Engineer: The target is a eukaryotic peptide-methionine (R)-S-oxide reductase: MASNPIPVEKSEEEWRAILSPEQFHILRQKGTEPKGTGHYDKFYDEGVYKCAGCGTPLYKSTTKFDSGCGWPAFFEGLPGTINRSPDPDGRRTEITCAACGGHLGHVFKGEGHPVPTDERHCVNSVSIKFVPAP

The starting design is a 67-residue minibinder: SEEERRRRNAYFYYYFRLKRALAARGITLPPLKYGPDYYDLDYIRRLYAKYGVEFDEDFKEYEYYPP

How does it sit?

Analyst: All the structures and outcomes here are computed predictions about the interface, not measurements. The binder's first helix lays F12 against target P21, E22 and H25, and F16 between that target helix and the loop carrying P34. Binder Y34 lies beside target P21, and the binder's tail reaches target W71.

Engineer: What does F16->L/K19->L do?

Analyst: F16 rests against target E22, I26, E33, P34 and V126, while K19 grazes target E22. This mutant is predicted to bind far more weakly, and it has no reliable pose. Leucine may fill the ring's space poorly, though either swap could contribute.

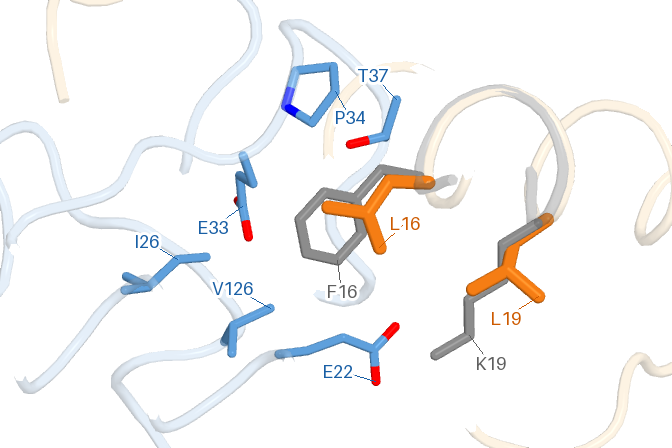
F16->L/K19->L near target E22, I26, P34 and V126, with old side chains gray, new ones orange and target residues blue. Throughout, dashed lines are the polar contacts of just the one model drawn; a bond that most other predictions lack is treated as absent in the text.

Engineer: And F16->N/Y34->Q?

Analyst: F16 has those same neighbors, and Y34 touches target R16 and P21 while hydrogen bonding to the backbone of target L19 and S20. Predicted binding is reduced. No placement is trustworthy, plausibly because small amides bury less surface than aromatic rings.

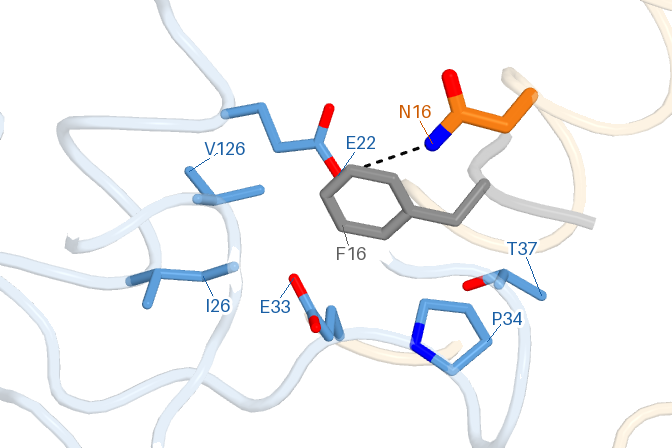
F16->N among target E22, I26, P34 and V126.

Engineer: What about K60->E?

Analyst: K60 is in a loop with no lasting target contact. The swap is expected to help, and this mutant becomes the parent sequence. Glutamate makes no lasting contact either, so the contacts don't explain the gain.

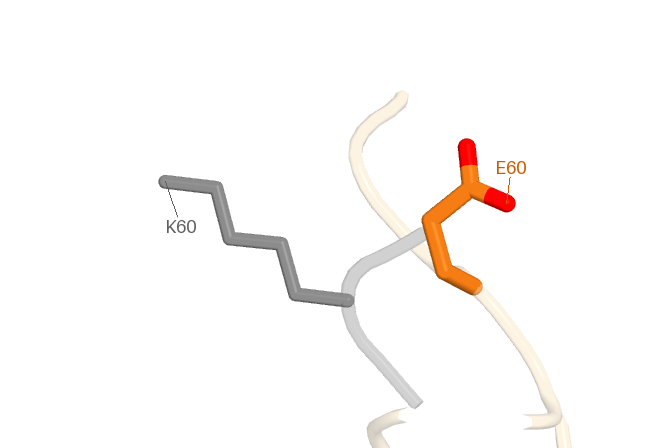
K60->E, with no target residue close enough to draw.

Engineer: How does A23->R/G35->E fare?

Analyst: Neither A23, on the first helix, nor G35, in a loop, steadily touches the target. The mutant is predicted to bind more tightly, so both swaps carry forward. R23 hydrogen bonds to the backbone of target T37, E35 stays free, and binder Y15 and L32 let go of target E22. Arginine's reach may be the benefit, but it isn't tested alone.

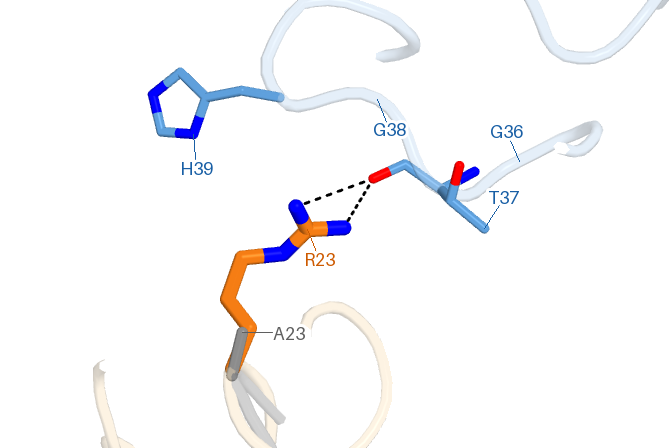
A23->R beside target G36, T37, G38 and H39.

Engineer: And R20->A/Y65->H?

Analyst: R20, on the first helix, touches target T37 and hydrogen bonds to the backbone of target G36. Y65, in the tail, brushes target T32 and W71. Predicted binding is improved, making this the parent sequence. A20 still meets target T37 but loses the hydrogen bond, and H65 only grazes target W71, so the contacts offer no clear reason.

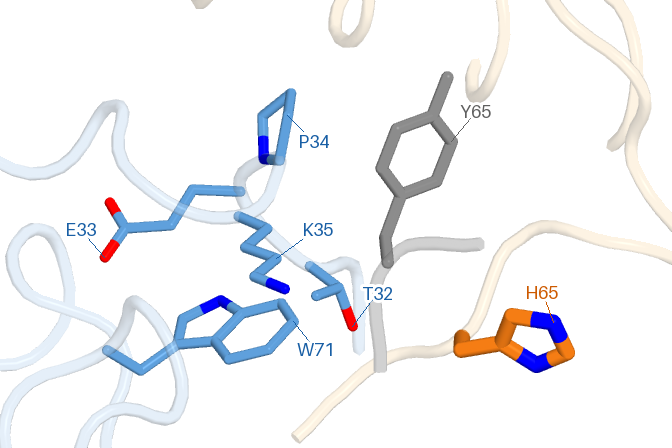
Y65->H near target T32, P34 and W71.

Engineer: What happens with F12->Y/R17->K?

Analyst: F12 lies on target P21, E22 and H25, and R17, further along the helix, on target P34. Predicted binding is essentially unchanged, and the parent sequence stays. Both replacements keep those contacts, probably because a ring remains a ring and a long basic chain remains long and basic.

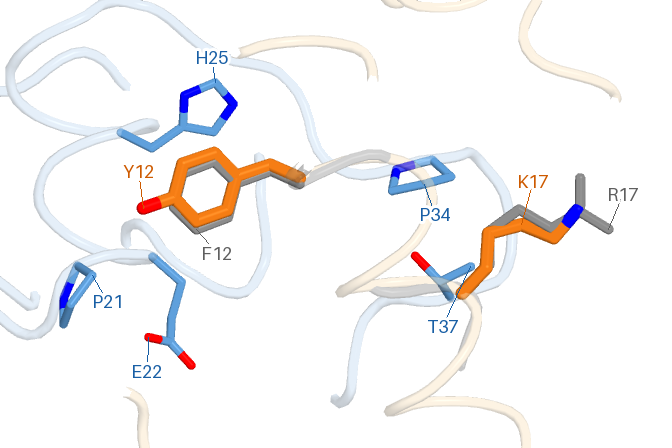
F12->Y/R17->K with target P21, E22, H25 and P34.

Engineer: And R8->A/E35->L?

Analyst: R8, early in the first helix, leans on target H25 and Q29 and hydrogen bonds to the latter. E35 skims target R16. The pair is expected to hurt and is dropped. L35 now nestles against target R16, P21 and F24, but A8 hardly reaches its neighbors. Losing arginine may outweigh the added hydrophobic contact.

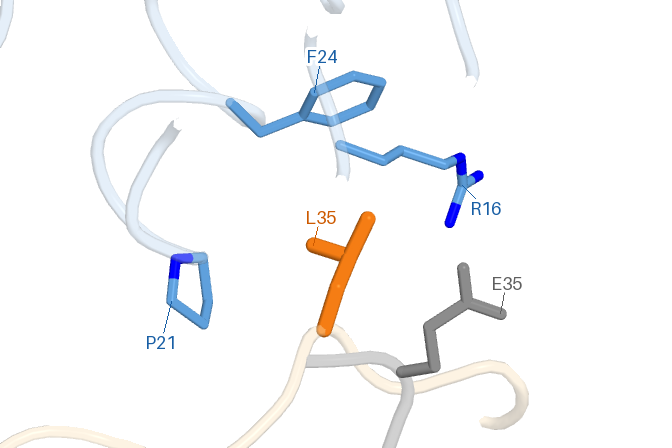
E35->L near target R16, P21 and F24, with the old binder laid onto the new pose.

Engineer: What about Y34->K/P66->H?

Analyst: Y34 now covers target R16, S20, P21 and F24, with its backbone hydrogen bonds intact. In the tail, P66 touches target T32, and its backbone hydrogen bonds to target R92. Together the swaps are predicted to be harmless, though they aren't kept. K34 bonds to the backbone of target A17 and L19, H66 loses steady contact, and binder F16 picks up target H25. Those gains may offset the losses.

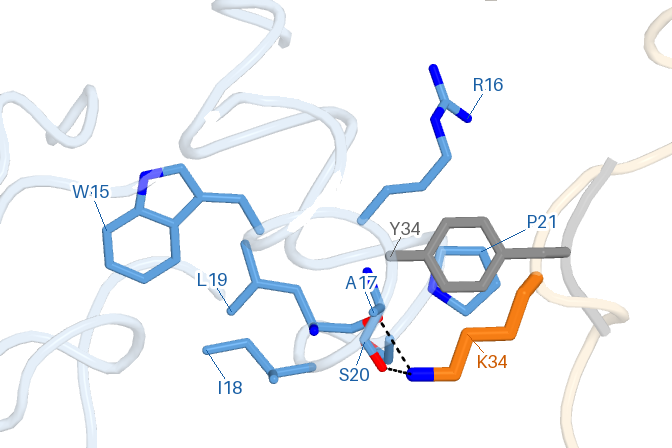
Y34->K beside target R16, A17, L19, S20 and P21.

Engineer: How about R8->K/F16->R?

Analyst: R8 holds target H25 and Q29, and F16 sits among target E22, I26, E33, P34 and V126. This mutant is predicted to bind worse. K8 retains the hydrogen bond to target Q29. The new arginine bonds to target H25 but misses E22 and V126, and binder Y64 loses its bond to target T32. A charge probably suits this partly hydrophobic site poorly, although lysine could share the blame.

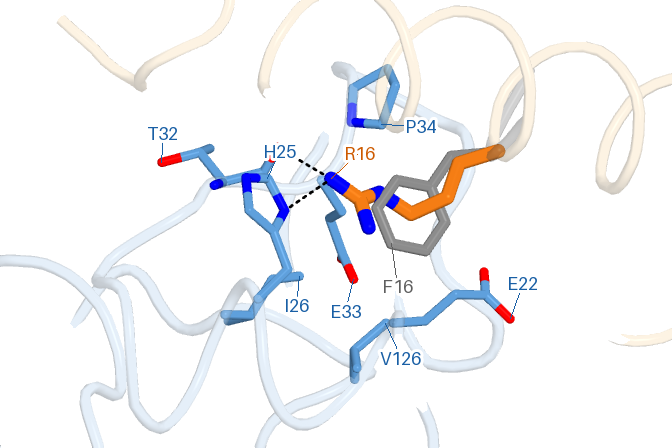
F16->R among target H25, I26, E33, P34 and V126.

Engineer: What does F12->Y do alone?

Analyst: F12 contacts target P21, E22 and H25. Predicted binding stays about the same, so phenylalanine remains. Tyrosine meets the same residues, suggesting that the ring does the work and the hydroxyl adds little.

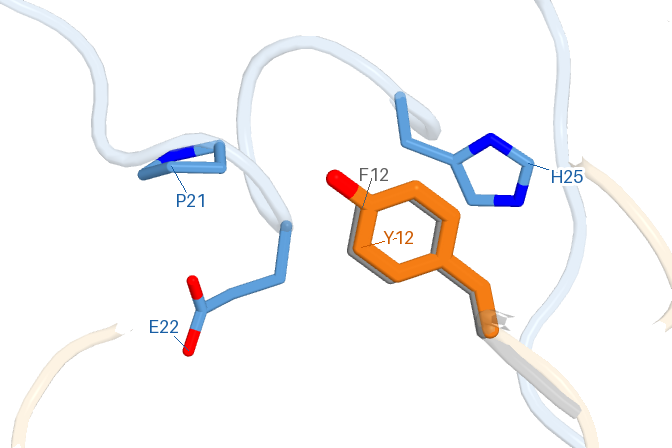
F12->Y against target P21, E22 and H25.

Engineer: And F12->H/P66->S?

Analyst: F12 covers that same patch, while P66 meets target T32 and R92. Predicted binding is sharply reduced. H12 touches and hydrogen bonds to target H25 but leaves P21 and E22, and S66 keeps only the backbone bond to target R92. Binder R8 and F16 also shed some contact. Since position 66 tolerates histidine in another pair, the smaller, more polar ring at 12 is the likelier cause.

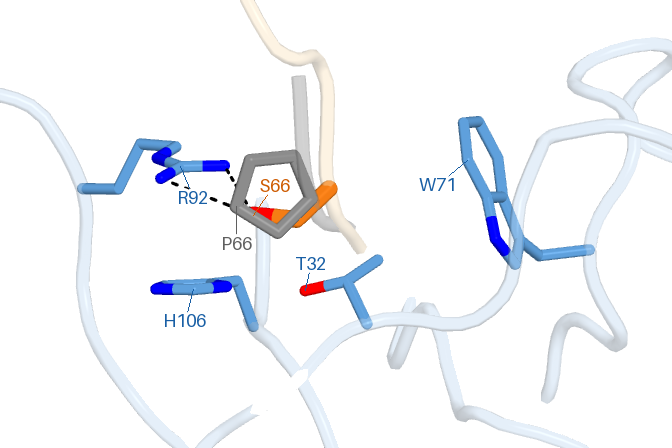
P66->S near target T32, W71, R92 and H106.

Engineer: What about R8->N?

Analyst: R8 stretches along target H25 and hydrogen bonds to target Q29. The swap is predicted to be harmful. Asparagine scarcely reaches either residue. With no other swap involved, this suggests that a polar group needs a long side chain to be useful here.

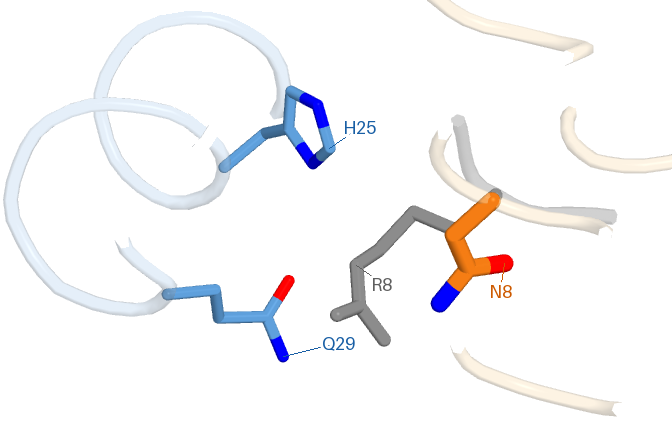
R8->N beside target H25 and Q29.

Engineer: And R8->G/P66->A?

Analyst: R8 again starts on target H25 and Q29, and P66 on target T32 and R92. The mutant is predicted to bind more weakly. G8 only brushes target H25, A66 shifts to target W71, and binder Y62 gains contact with target P34 and K35. Losing arginine's reach fits the asparagine result, and glycine may loosen the helix, but the swaps aren't separated.

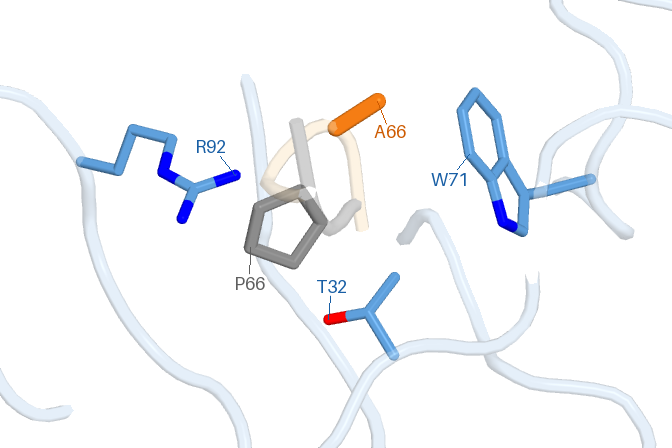
P66->A near target T32, W71 and R92.

Engineer: How does F16->V fare?

Analyst: F16 spans target E22, I26, E33, P34 and V126. This swap alone is expected to hurt greatly. Valine reaches only target E22 and P34. Being hydrophobic is apparently not enough, as the leucine mutant also hints: the site seems to need a large, flat ring extending to target I26 and V126.

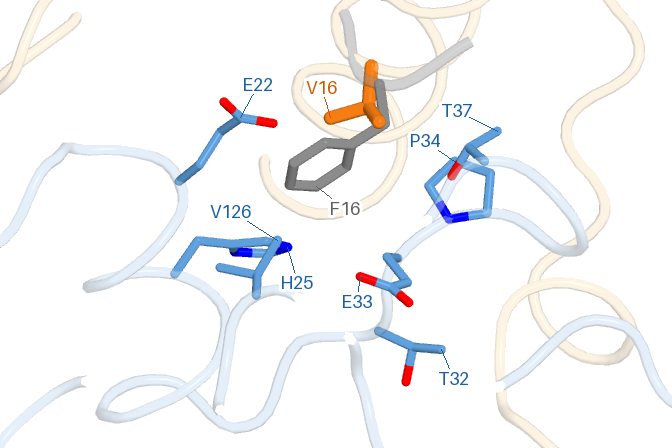
F16->V among target E22, E33, P34 and V126.

Engineer: What about I44->M?

Analyst: I44, on the second helix, has no steady contact with the target. Predicted binding is about level, and the parent sequence stands. Methionine also stays off the interface, which probably explains the indifference.

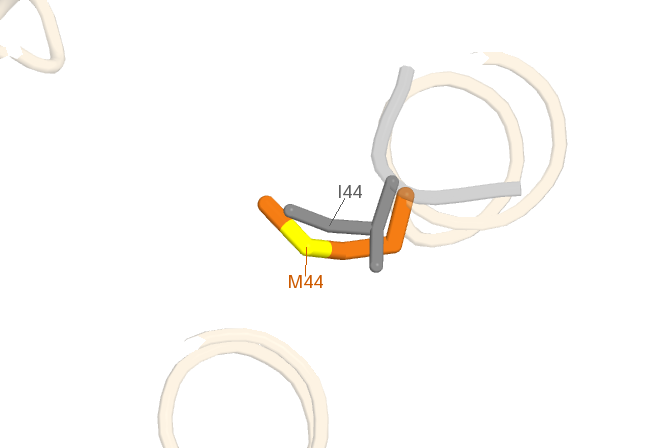
I44->M, with no target residue near enough to show.

Engineer: And F12->N/P67->E?

Analyst: F12 lies on target P21, E22 and H25. P67, the terminal residue, tucks against target W71, C122 and N124, and its backbone hydrogen bonds to target H106. The mutant is predicted to bind far worse, with no dependable pose to inspect. Losing the ring at 12 is a plausible cause, though glutamate may contribute.

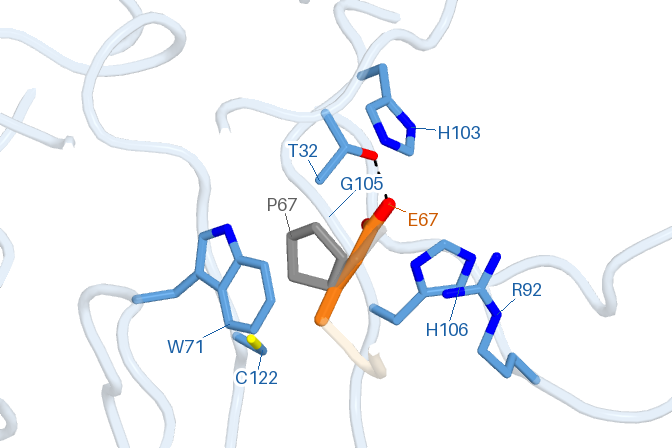
P67->E near target W71, R92, H106 and C122.

Engineer: What does Y34->W do?

Analyst: Y34 covers target R16, S20, P21 and F24 and bonds to the backbone of target L19 and S20. The swap is predicted to be harmless, but isn't adopted. Tryptophan covers the same residues and bonds to the backbone of target R16 and L19. It likely substitutes because it too combines a ring with a hydrogen bond donor.

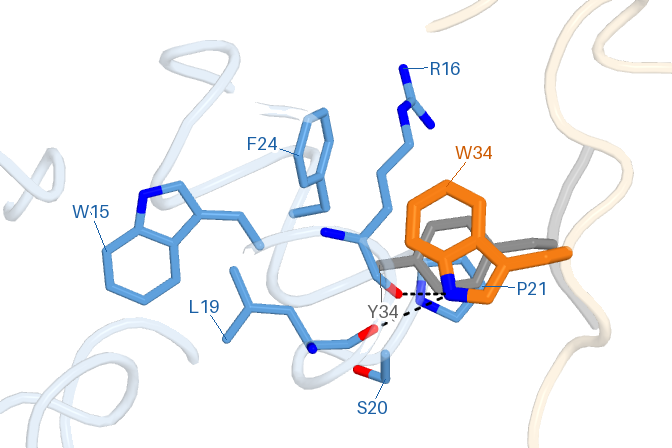
Y34->W beside target R16, L19, S20, P21 and F24.

Engineer: And P67->H?

Analyst: P67 sits against target W71, C122 and N124, bonded to target H106. Predicted binding is roughly unchanged, so proline stays. Histidine trades those contacts for target F108, suggesting that the tail can settle in more than one way.

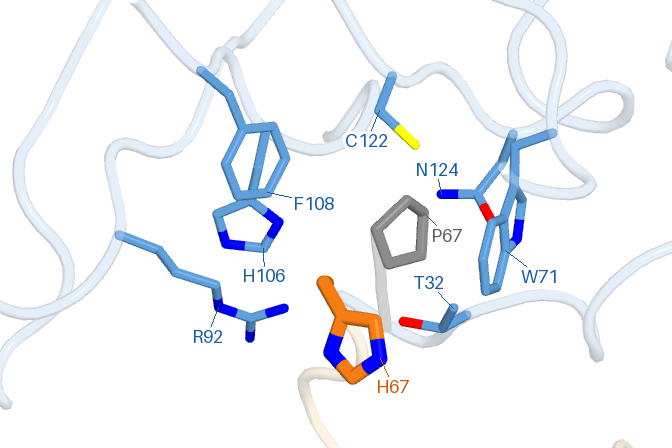
P67->H near target W71, H106, F108, C122 and N124.

Engineer: Which design is best overall?

Analyst: The parent sequence carrying R20->A/A23->R/G35->E/K60->E/Y65->H is predicted to bind far better than the start, with a confidently modelled interface: SEEERRRRNAYFYYYFRLKAALRARGITLPPLKYEPDYYDLDYIRRLYAKYGVEFDEDFEEYEYHPP

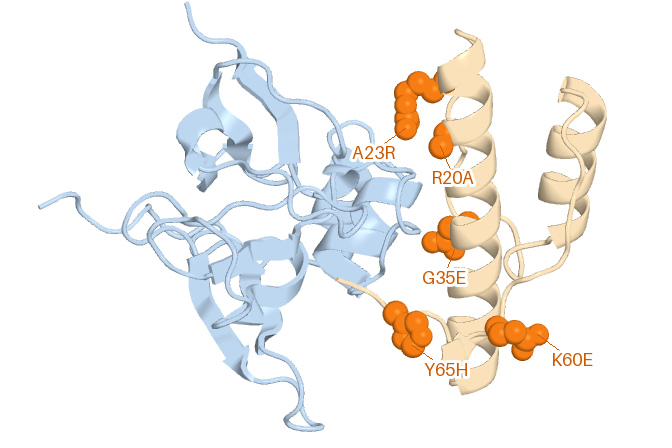
The final complex, with the target pale blue, the binder pale orange and side chains that differ from the start as orange spheres.

Engineer: So what does this target want from a binder?

Analyst: The predictions favor a helix presenting phenylalanine at 16 toward target I26, P34 and V126, phenylalanine or tyrosine at 12 over target P21, E22 and H25, and a long arginine at 8 reaching target Q29. They also favor arginine at 23 and alanine at 20 near target T37, though each comes with a partner swap, and glutamate at 60, for reasons the contacts don't reveal.

Binder position 34 appears to accept different side chains that donate hydrogen bonds to the target backbone around L19, and the tail allows some variation. The predictions argue against shortening 8 or shrinking 16 and, on the less direct evidence of paired swaps, against a charge at 16 or small polar side chains at 12.